# Nanobody variants against toxin ParE1/3/4

The target is toxin ParE1/3/4 from Enterobacterales, a member of the ParE family found in bacterial toxin-antitoxin systems.

Target sequence: MGTFTLTDDAKEDLKEVKAYSLQHWNSAITRVYLQGMRNTMQIVADNDMGIDISAETWPGILCWPYERHSFFFVRVKGVIQVIGILHQSRLPKVLLKRRPA

Starting binder, a 126-residue nanobody (VHH): QVQLQESGGGLVQAGGSLRLSCAASGRTSGIRNMGWYRQAPGKEREFVATISLDLRAYYADSVKGRFTISRDNAKNTVYLQMNSLKPEDTAVYYCAAVGPIYGSGGRGFLGARIYWGQGTQVTVSS

Predicted starting complex, target first:
Amino acid sequence: MGTFTLTDDAKEDLKEVKAYSLQHWNSAITRVYLQGMRNTMQIVADNDMGIDISAETWPGILCWPYERHSFFFVRVKGVIQVIGILHQSRLPKVLLKRRPA
Amino acid sequence: QVQLQESGGGLVQAGGSLRLSCAASGRTSGIRNMGWYRQAPGKEREFVATISLDLRAYYADSVKGRFTISRDNAKNTVYLQMNSLKPEDTAVYYCAAVGPIYGSGGRGFLGARIYWGQGTQVTVSS
């Protein structure tokens, strides 16, 4: 049984997703979209899912898509920590600034 | 970049079976996972099953033991064998392909992308 958490950076990314969705649609559509994203994160946490993108970022980073976004995470002992959420049109270079020293 | 073509949907009585197929074409070398999602009327699209390039399968709890996903890598085709069907399995079933995407020219990683098929209707009558 898996658990997921979001870093402060990922929470800010989520706010940006919400703001963009409200700008282009409405609150009802936005609520459904965000709930779907959280449901997908739960599914990924419950199962051993994720595309290993260590070669493109740094060791241990996994990626999974939801609709027009991707979320990026690390997995430790059945817990995923989401470190970023990016629209598919944006470059993931911002994630490099989030690498622990 | 990736086109997905589903087949095998239809009408079946409860307790029956169907086998869905989905062939991928285009830039298939980047696909890591293929799978199935479904969407019933008035509900959100939900995960059903996925299978990795090395053939590890994962299932939603609601279909475990009844559905089997398989994949022929040489044909870039994924299958969903659905047994012991129930009326609540009625939905449009979508093929999905998941893999990393890289930017043109410069090798920048763009994230993971999910490609969707057009959907195939499965209707289970009681």
């Amino acid at each position: 049984m898996g658990t997921f958490t979001l870093t402060d950076d990922a929470k800010e990314d989520l706010k940006e997703v919400k703001a963009y969705s409200l700008q282009h649609w409405n609150s009802a559509i936005t609520r459904v979209y965000l709930q779907g994203m959280r449901n997908t994160m739960q599914i990924v946490a419950d199962n051993d899912m994720g595309i290993d993108i260590s070669a493109e970022t740094w060791p241990g980073i996994l990626c999974w898509p939801y609709e027009r976004h991707s979320f990026f995470f690390v997995r430790v002992k059945g817990v995923i920590q989401v470190i970023g959420i990016l629209h598919q049109s944006r470059l993931p270079k911002v994630l490099l600034k989030r690498r622990p020293a | 970049q990736v086109q997905l073509q589903e087949s095998g949907g239809g009408l079946v009585q409860a307790g029956g079976s169907l086998r869905l197929s989905c062939a991928a074409s285009g830039r298939t070398s980047g696909i890591r996972n293929m799978g199935w999602y479904r969407q019933a009327p008035g509900k959100e699209r939900e995960f059903v099953a996925t299978i990795s390039l090395d053939l590890r399968a994962y299932y939603a709890d609601s279909v475990k033991g009844r559905f089997t996903i398989s994949r022929d890598n040489a044909k870039n085709t994924v299958y969903l064998q659905m047994n012991s069907l129930k009326p609540e399995d009625t939905a449009v079933y979508y093929c999905a392909a998941v893999g990393p995407i890289y930017g043109s020219g410069g090798r920048g990683f763009l994230g993971a992308r999910i490609y969707w098929g057009q959907g195939t209707q499965v209707t289970v009558s009681s």

The site on the target spans a loop carrying D48, M49, I51 and I53, the strand residues C63, W64, P65 and S70, the helical residues I43 and E56, and the stretch from Q88 to P92. Numbering is sequential along each chain and follows no antibody scheme. Every structure and binding effect described here is computed, not measured.

Each step makes one or more swaps in the parent sequence, meaning the best design up to that point.

Step 1. Relative to the parent sequence, R32Q/I114V makes the nanobody a far poorer predicted binder. In the parent, R32 of CDR1 lies against target I51, and I114 of CDR3 against target P65. Both swaps shorten a side chain and may loosen that packing, but the variant cannot be placed reliably on the target, and neither swap is tested alone.

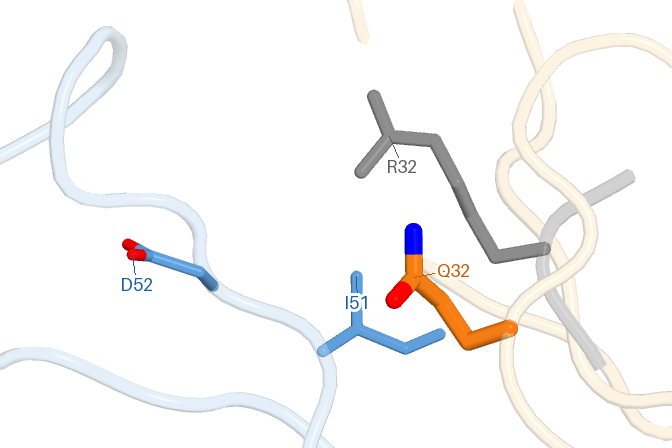
R32Q beside target I51 and D52, with the old side chain in gray, the new one in orange and target residues in blue. Each close-up shows one of several predicted models, with close polar atoms joined by dashes; the discussion ignores those that don't recur across predictions.

Step 2. According to the prediction, the P100N variant binds about as well as the parent sequence. Proline and asparagine at this CDR3 position both only graze target I51, so there seems to be little contact to lose. The parent keeps P100.

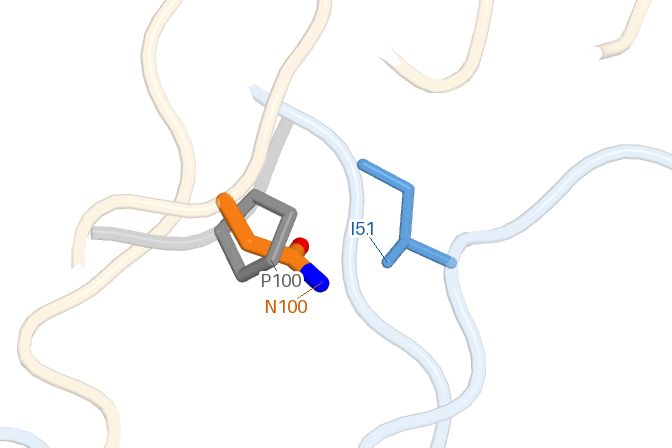
P100N next to target I51.

Step 3. From what the model says, R113E likely diminishes binding. R113 in CDR3 hydrogen bonds to target Q88. Glutamate is shorter, oppositely charged and unable to donate a hydrogen bond, any of which could matter, though the variant has no dependable bound structure to check. R113 stays.

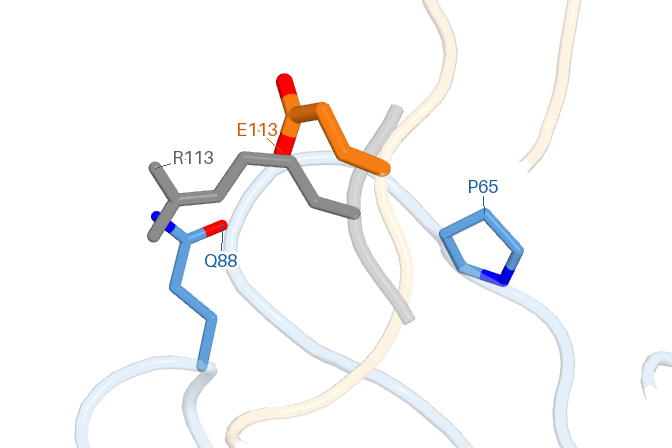
R113E with target P65 and Q88.

Step 4. The Y58L/R113S variant is predicted to engage the target far less strongly than the parent sequence does. Y58 in CDR2 rests on target D48 and M49 and hydrogen bonds to the D48 backbone. Leucine lacks the hydroxyl for that bond, and serine at binder position 113 is probably too short to reach target Q88. The variant's placement is uncertain, and the loss cannot be divided between the swaps.

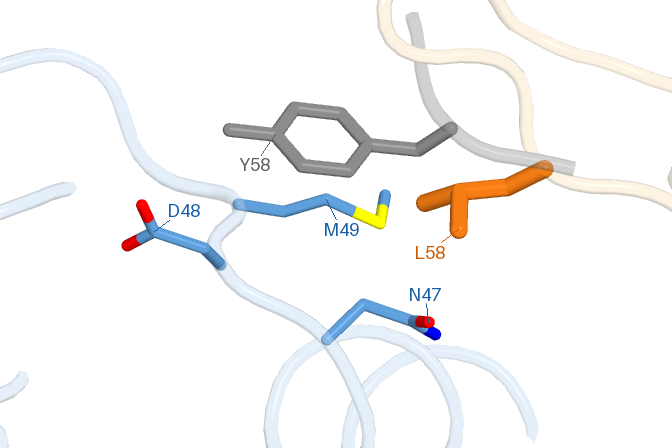
Y58L with target N47, D48 and M49.

Step 5. Compared with the parent sequence, Y102R gives a roughly equivalent predicted binder. Y102 in CDR3 leans on target E56, and arginine turns that contact into a salt bridge, while binder A112 loses its backbone hydrogen bond to target S70. The changes may offset each other, or the charge pair may barely repay the cost of shedding water. Y102 is retained.

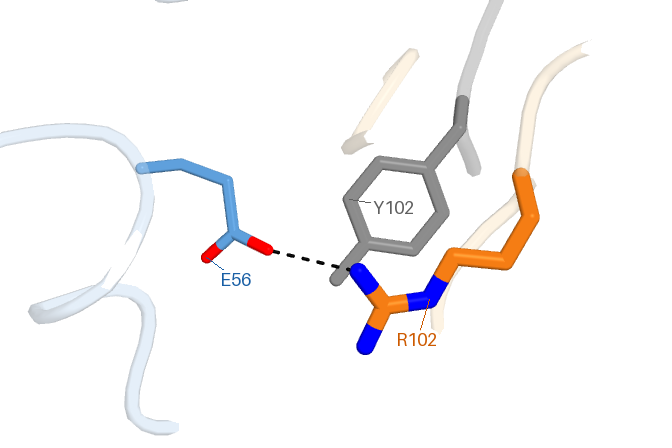
Y102R beside target E56.

Step 6. By the prediction, the V98L/L110K variant binds far worse than the parent sequence. In the parent's CDR3, V98 sits against target I51, W64 and P65, and L110 meets target L91. Leucine may crowd the first spot, and lysine brings a charge to a nonpolar contact at the second. With no trustworthy model of the complex, either remains possible, and both swaps are dropped.

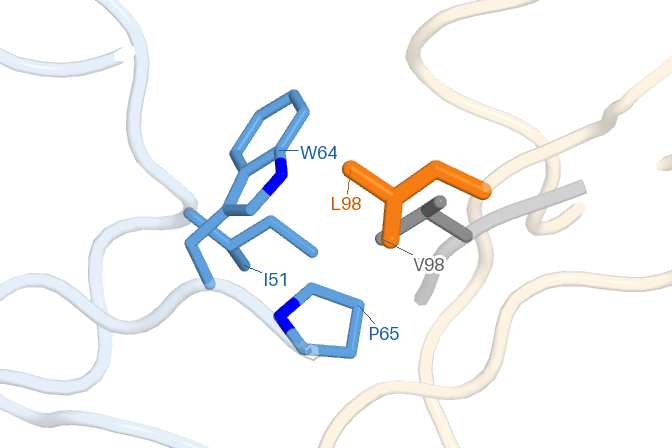
V98L among target I51, W64 and P65.

Step 7. The model indicates that A112T likely weakens binding. A112 in CDR3 touches target P65 and makes a backbone hydrogen bond to target S70. Where the main chain comes this close, a branched side chain may be hard to accommodate, although the threonine's own contacts cannot be established. A112 stays.

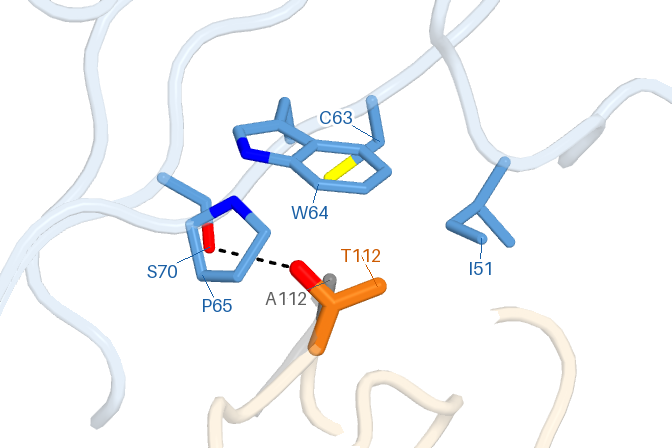
A112T with target I51, C63, W64, P65 and S70.

Step 8. The F109L variant is expected to engage the target about as strongly as the parent sequence does. F109 in CDR3 spreads across target I53, E56, C63, F72 and P92. Leucine keeps only I53 and E56 but adds a backbone hydrogen bond to E56, which may compensate for the smaller footprint. The parent is unchanged.

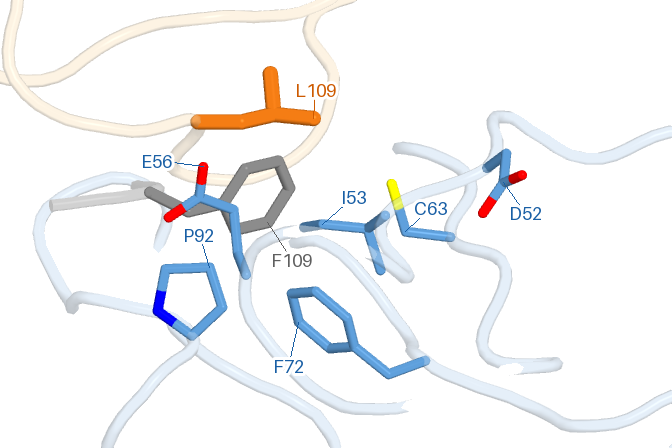
F109L with target D52, I53, E56, C63, F72 and P92.

Step 9. Relative to the parent sequence, G99A makes the nanobody a far better predicted binder. This CDR3 residue only brushes target I51 before and after, and new packing between binder I101 and target Q88 hardly explains so large a gain. Alanine allows fewer backbone conformations than glycine, so it may steady the loop beside V98. G99A is carried forward.

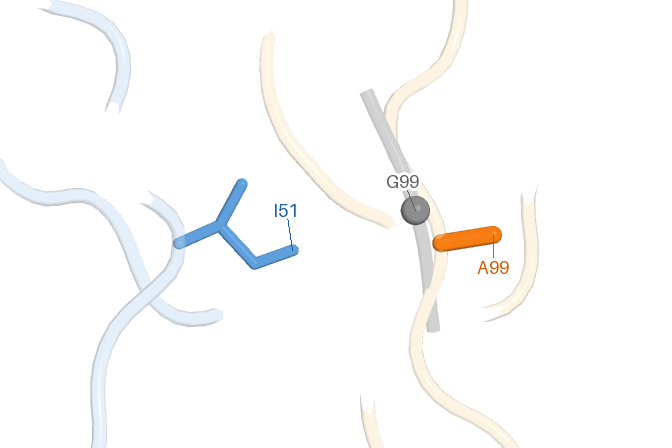
G99A next to target I51.

Step 10. According to the prediction, the V98M variant binds far worse than the new parent sequence. Methionine is also hydrophobic, so the likely problem is shape: a long side chain replaces a compact one against target I51, W64 and P65. No reliable bound arrangement emerges, but the result shows that a swap at binder position 98 alone can cause a large predicted loss. V98 stays.

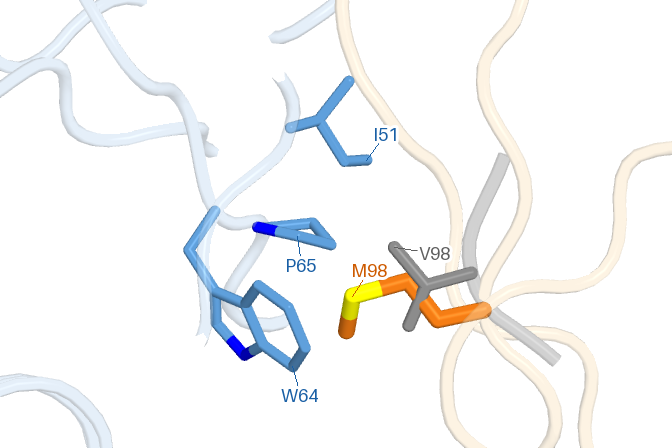
V98M among target I51, W64 and P65.

Step 11. From what the model says, F109N likely has little effect on binding. In this parent, F109 contacts target I53, E56 and P92, whereas asparagine keeps I53 and hydrogen bonds to the backbone of target D52. Its neighbors may make up the difference, as binder G108 gains a backbone hydrogen bond to target E56 and binder L110 settles on target P92. The swap is not adopted.

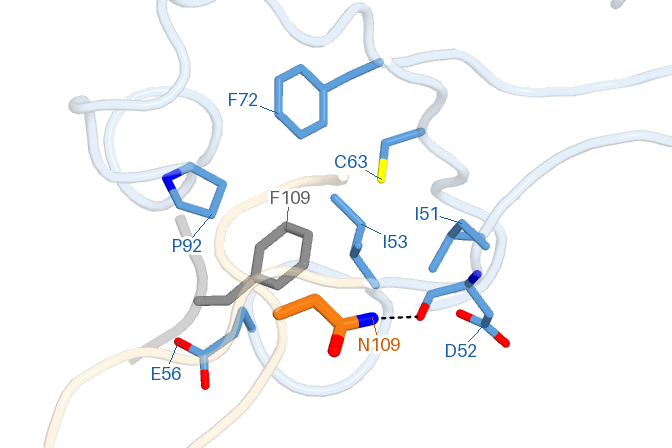
F109N with target I51, D52, I53, E56, C63, F72 and P92.

Step 12. The P100V/R107N variant is predicted to engage the target more strongly than the parent sequence does. V100 skims target I51 as proline did, and N107, also in CDR3, gives up arginine's faint contact with target L91. Binder Y102 gains a hydrogen bond to target E56, while target Q88 loses its packing with binder I101 and a backbone hydrogen bond from binder A112. This suggests that the loop resettles, though neither swap can be credited alone. Both enter the parent sequence.

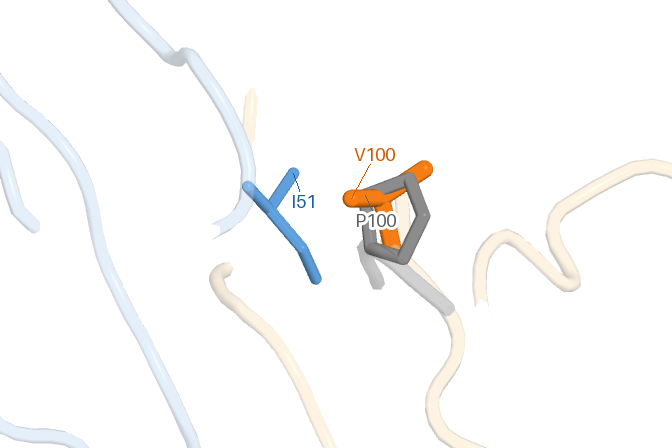
P100V next to target I51.

Step 13. Against the parent sequence, V98M/F109M yields a far poorer predicted binder. M98 keeps target W64 and P65 but loses I51, and M109 trades target E56 for F72. Binder R56, in CDR2, loses its salt bridge to target D48. New contacts, from binder R32 to target D52 and E56 and from binder L110 to target P92, do not rescue the variant. Step 10 makes V98M the likelier cause, and neither swap is kept.

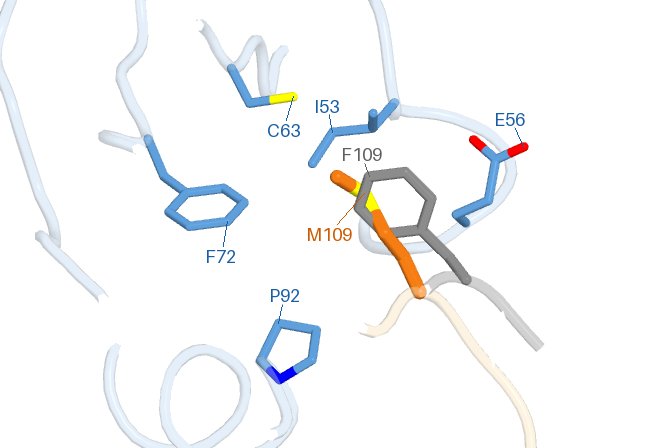
F109M with target I53, E56, C63, F72 and P92.

Step 14. The prediction has F109N, now made alongside V100 and N107, binding worse than the parent sequence. The ring's packing on target I53, E56 and P92 gives way to just a backbone hydrogen bond to E56. Binder Y102 loses its own bond to that glutamate, although binder R113 gains packing on target Q88. The compensating contacts of step 11 do not appear, which suggests that tolerance for this swap depends on the rest of CDR3. F109 stays.

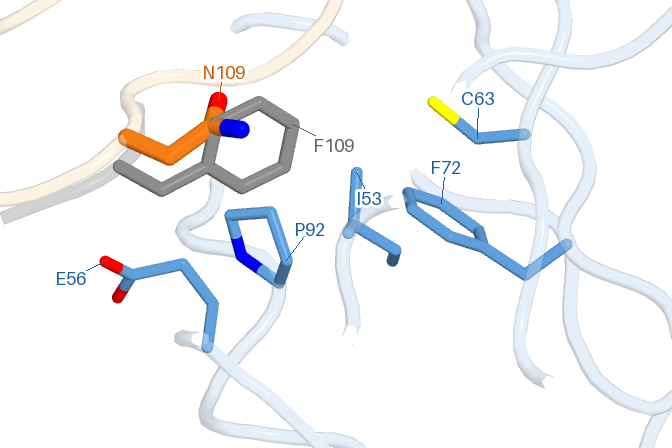
F109N with target I53, E56, C63, F72 and P92.

Step 15. The model suggests that N33Y likely enhances binding. N33 in CDR1 contacts only target W64. Tyrosine keeps that contact, extends to target M49 and I51, and hydrogen bonds to the backbone of target G50, while binder R113 comes to rest on target Q88. A ring tipped with a hydroxyl plausibly suits this patch, where nonpolar side chains flank an accessible backbone. N33Y joins the parent sequence.

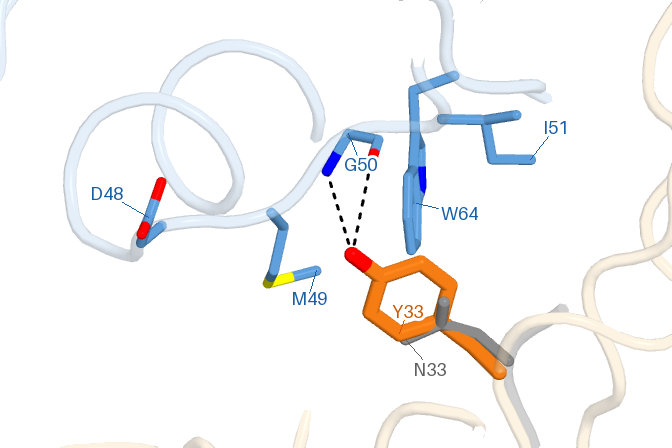
N33Y with target D48, M49, G50, I51 and W64.

Step 16. The L110I variant is computed to engage the target about as strongly as the parent sequence does. L110 here makes only glancing contact with target Q88, R90, L91 and P92. Isoleucine sits more firmly on L91, but binder Y33 loses its packing on target I51, possibly an even trade. L110 is retained.

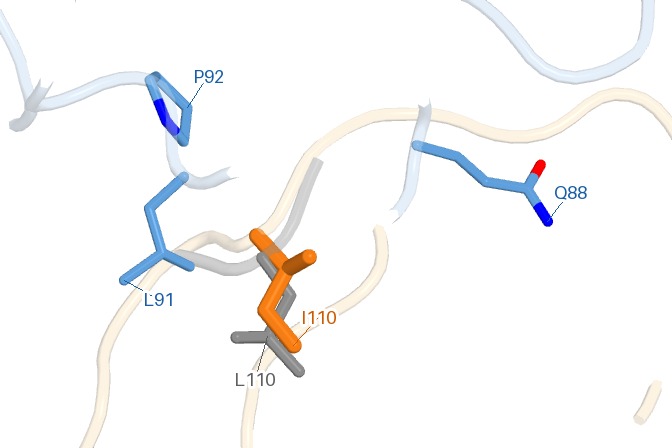
L110I with target Q88, L91 and P92.

Step 17. Relative to the parent sequence, R56K/A112F makes the nanobody a poorer predicted binder. K56 preserves the positive charge but not the salt bridge to target D48. F112 reaches target I51, I53, C63 and F72, yet gives up alanine's contact with target P65 and its backbone bond to target S70. Binder I114 also leaves P65. The large ring may displace this end of CDR3, but its effect cannot be separated from that of R56K. Neither swap is kept.

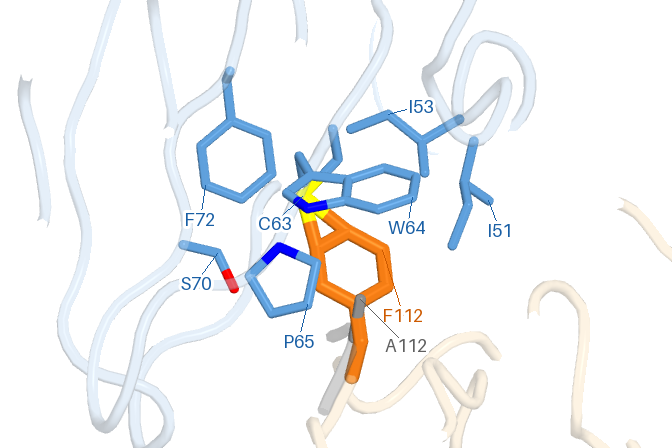
A112F with target I51, I53, C63, W64, P65, S70 and F72.

The best design overall is N33Y/G99A/P100V/R107N. It is predicted to bind far better than the starting nanobody, and its interface is modelled with confidence.

Final sequence: QVQLQESGGGLVQAGGSLRLSCAASGRTSGIRYMGWYRQAPGKEREFVATISLDLRAYYADSVKGRFTISRDNAKNTVYLQMNSLKPEDTAVYYCAAVAVIYGSGGNGFLGARIYWGQGTQVTVSS

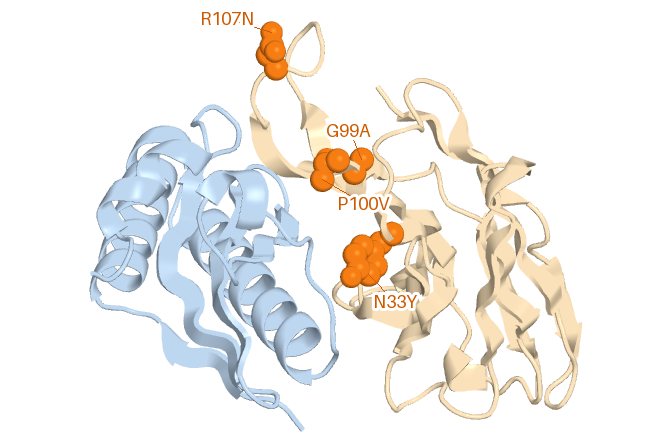
The whole final complex, with the target in pale blue, the binder in pale orange and the side chains that differ from the start as orange spheres.

The predictions favor a binder that covers the nonpolar surface of target M49, I51, W64 and P65 with well-fitted side chains. On the binder, that means tyrosine at 33, compact valine at 98 and small alanine at 112, whose backbone bonds to target S70, with R32 and I114 adding packing. They also favor alanine over glycine at binder position 99, and V100 together with N107, perhaps through loop shape more than direct contact.

Around that center, the favored binder holds target D48 with R56 and Y58, target E56 with Y102, and target Q88 with R113. Binder position 102 also accepts arginine, and 110 accepts isoleucine. Phenylalanine is the safest choice at binder position 109, since leucine and asparagine are tolerated in earlier parents but asparagine costs predicted binding in a later one.

The swaps to avoid are longer side chains at binder position 98, bulkier ones at 112 and glutamate at 113. Replacing binder R32, R56, Y58 or I114, or putting lysine at 110, also calls for caution, although the predicted losses there come only from paired swaps.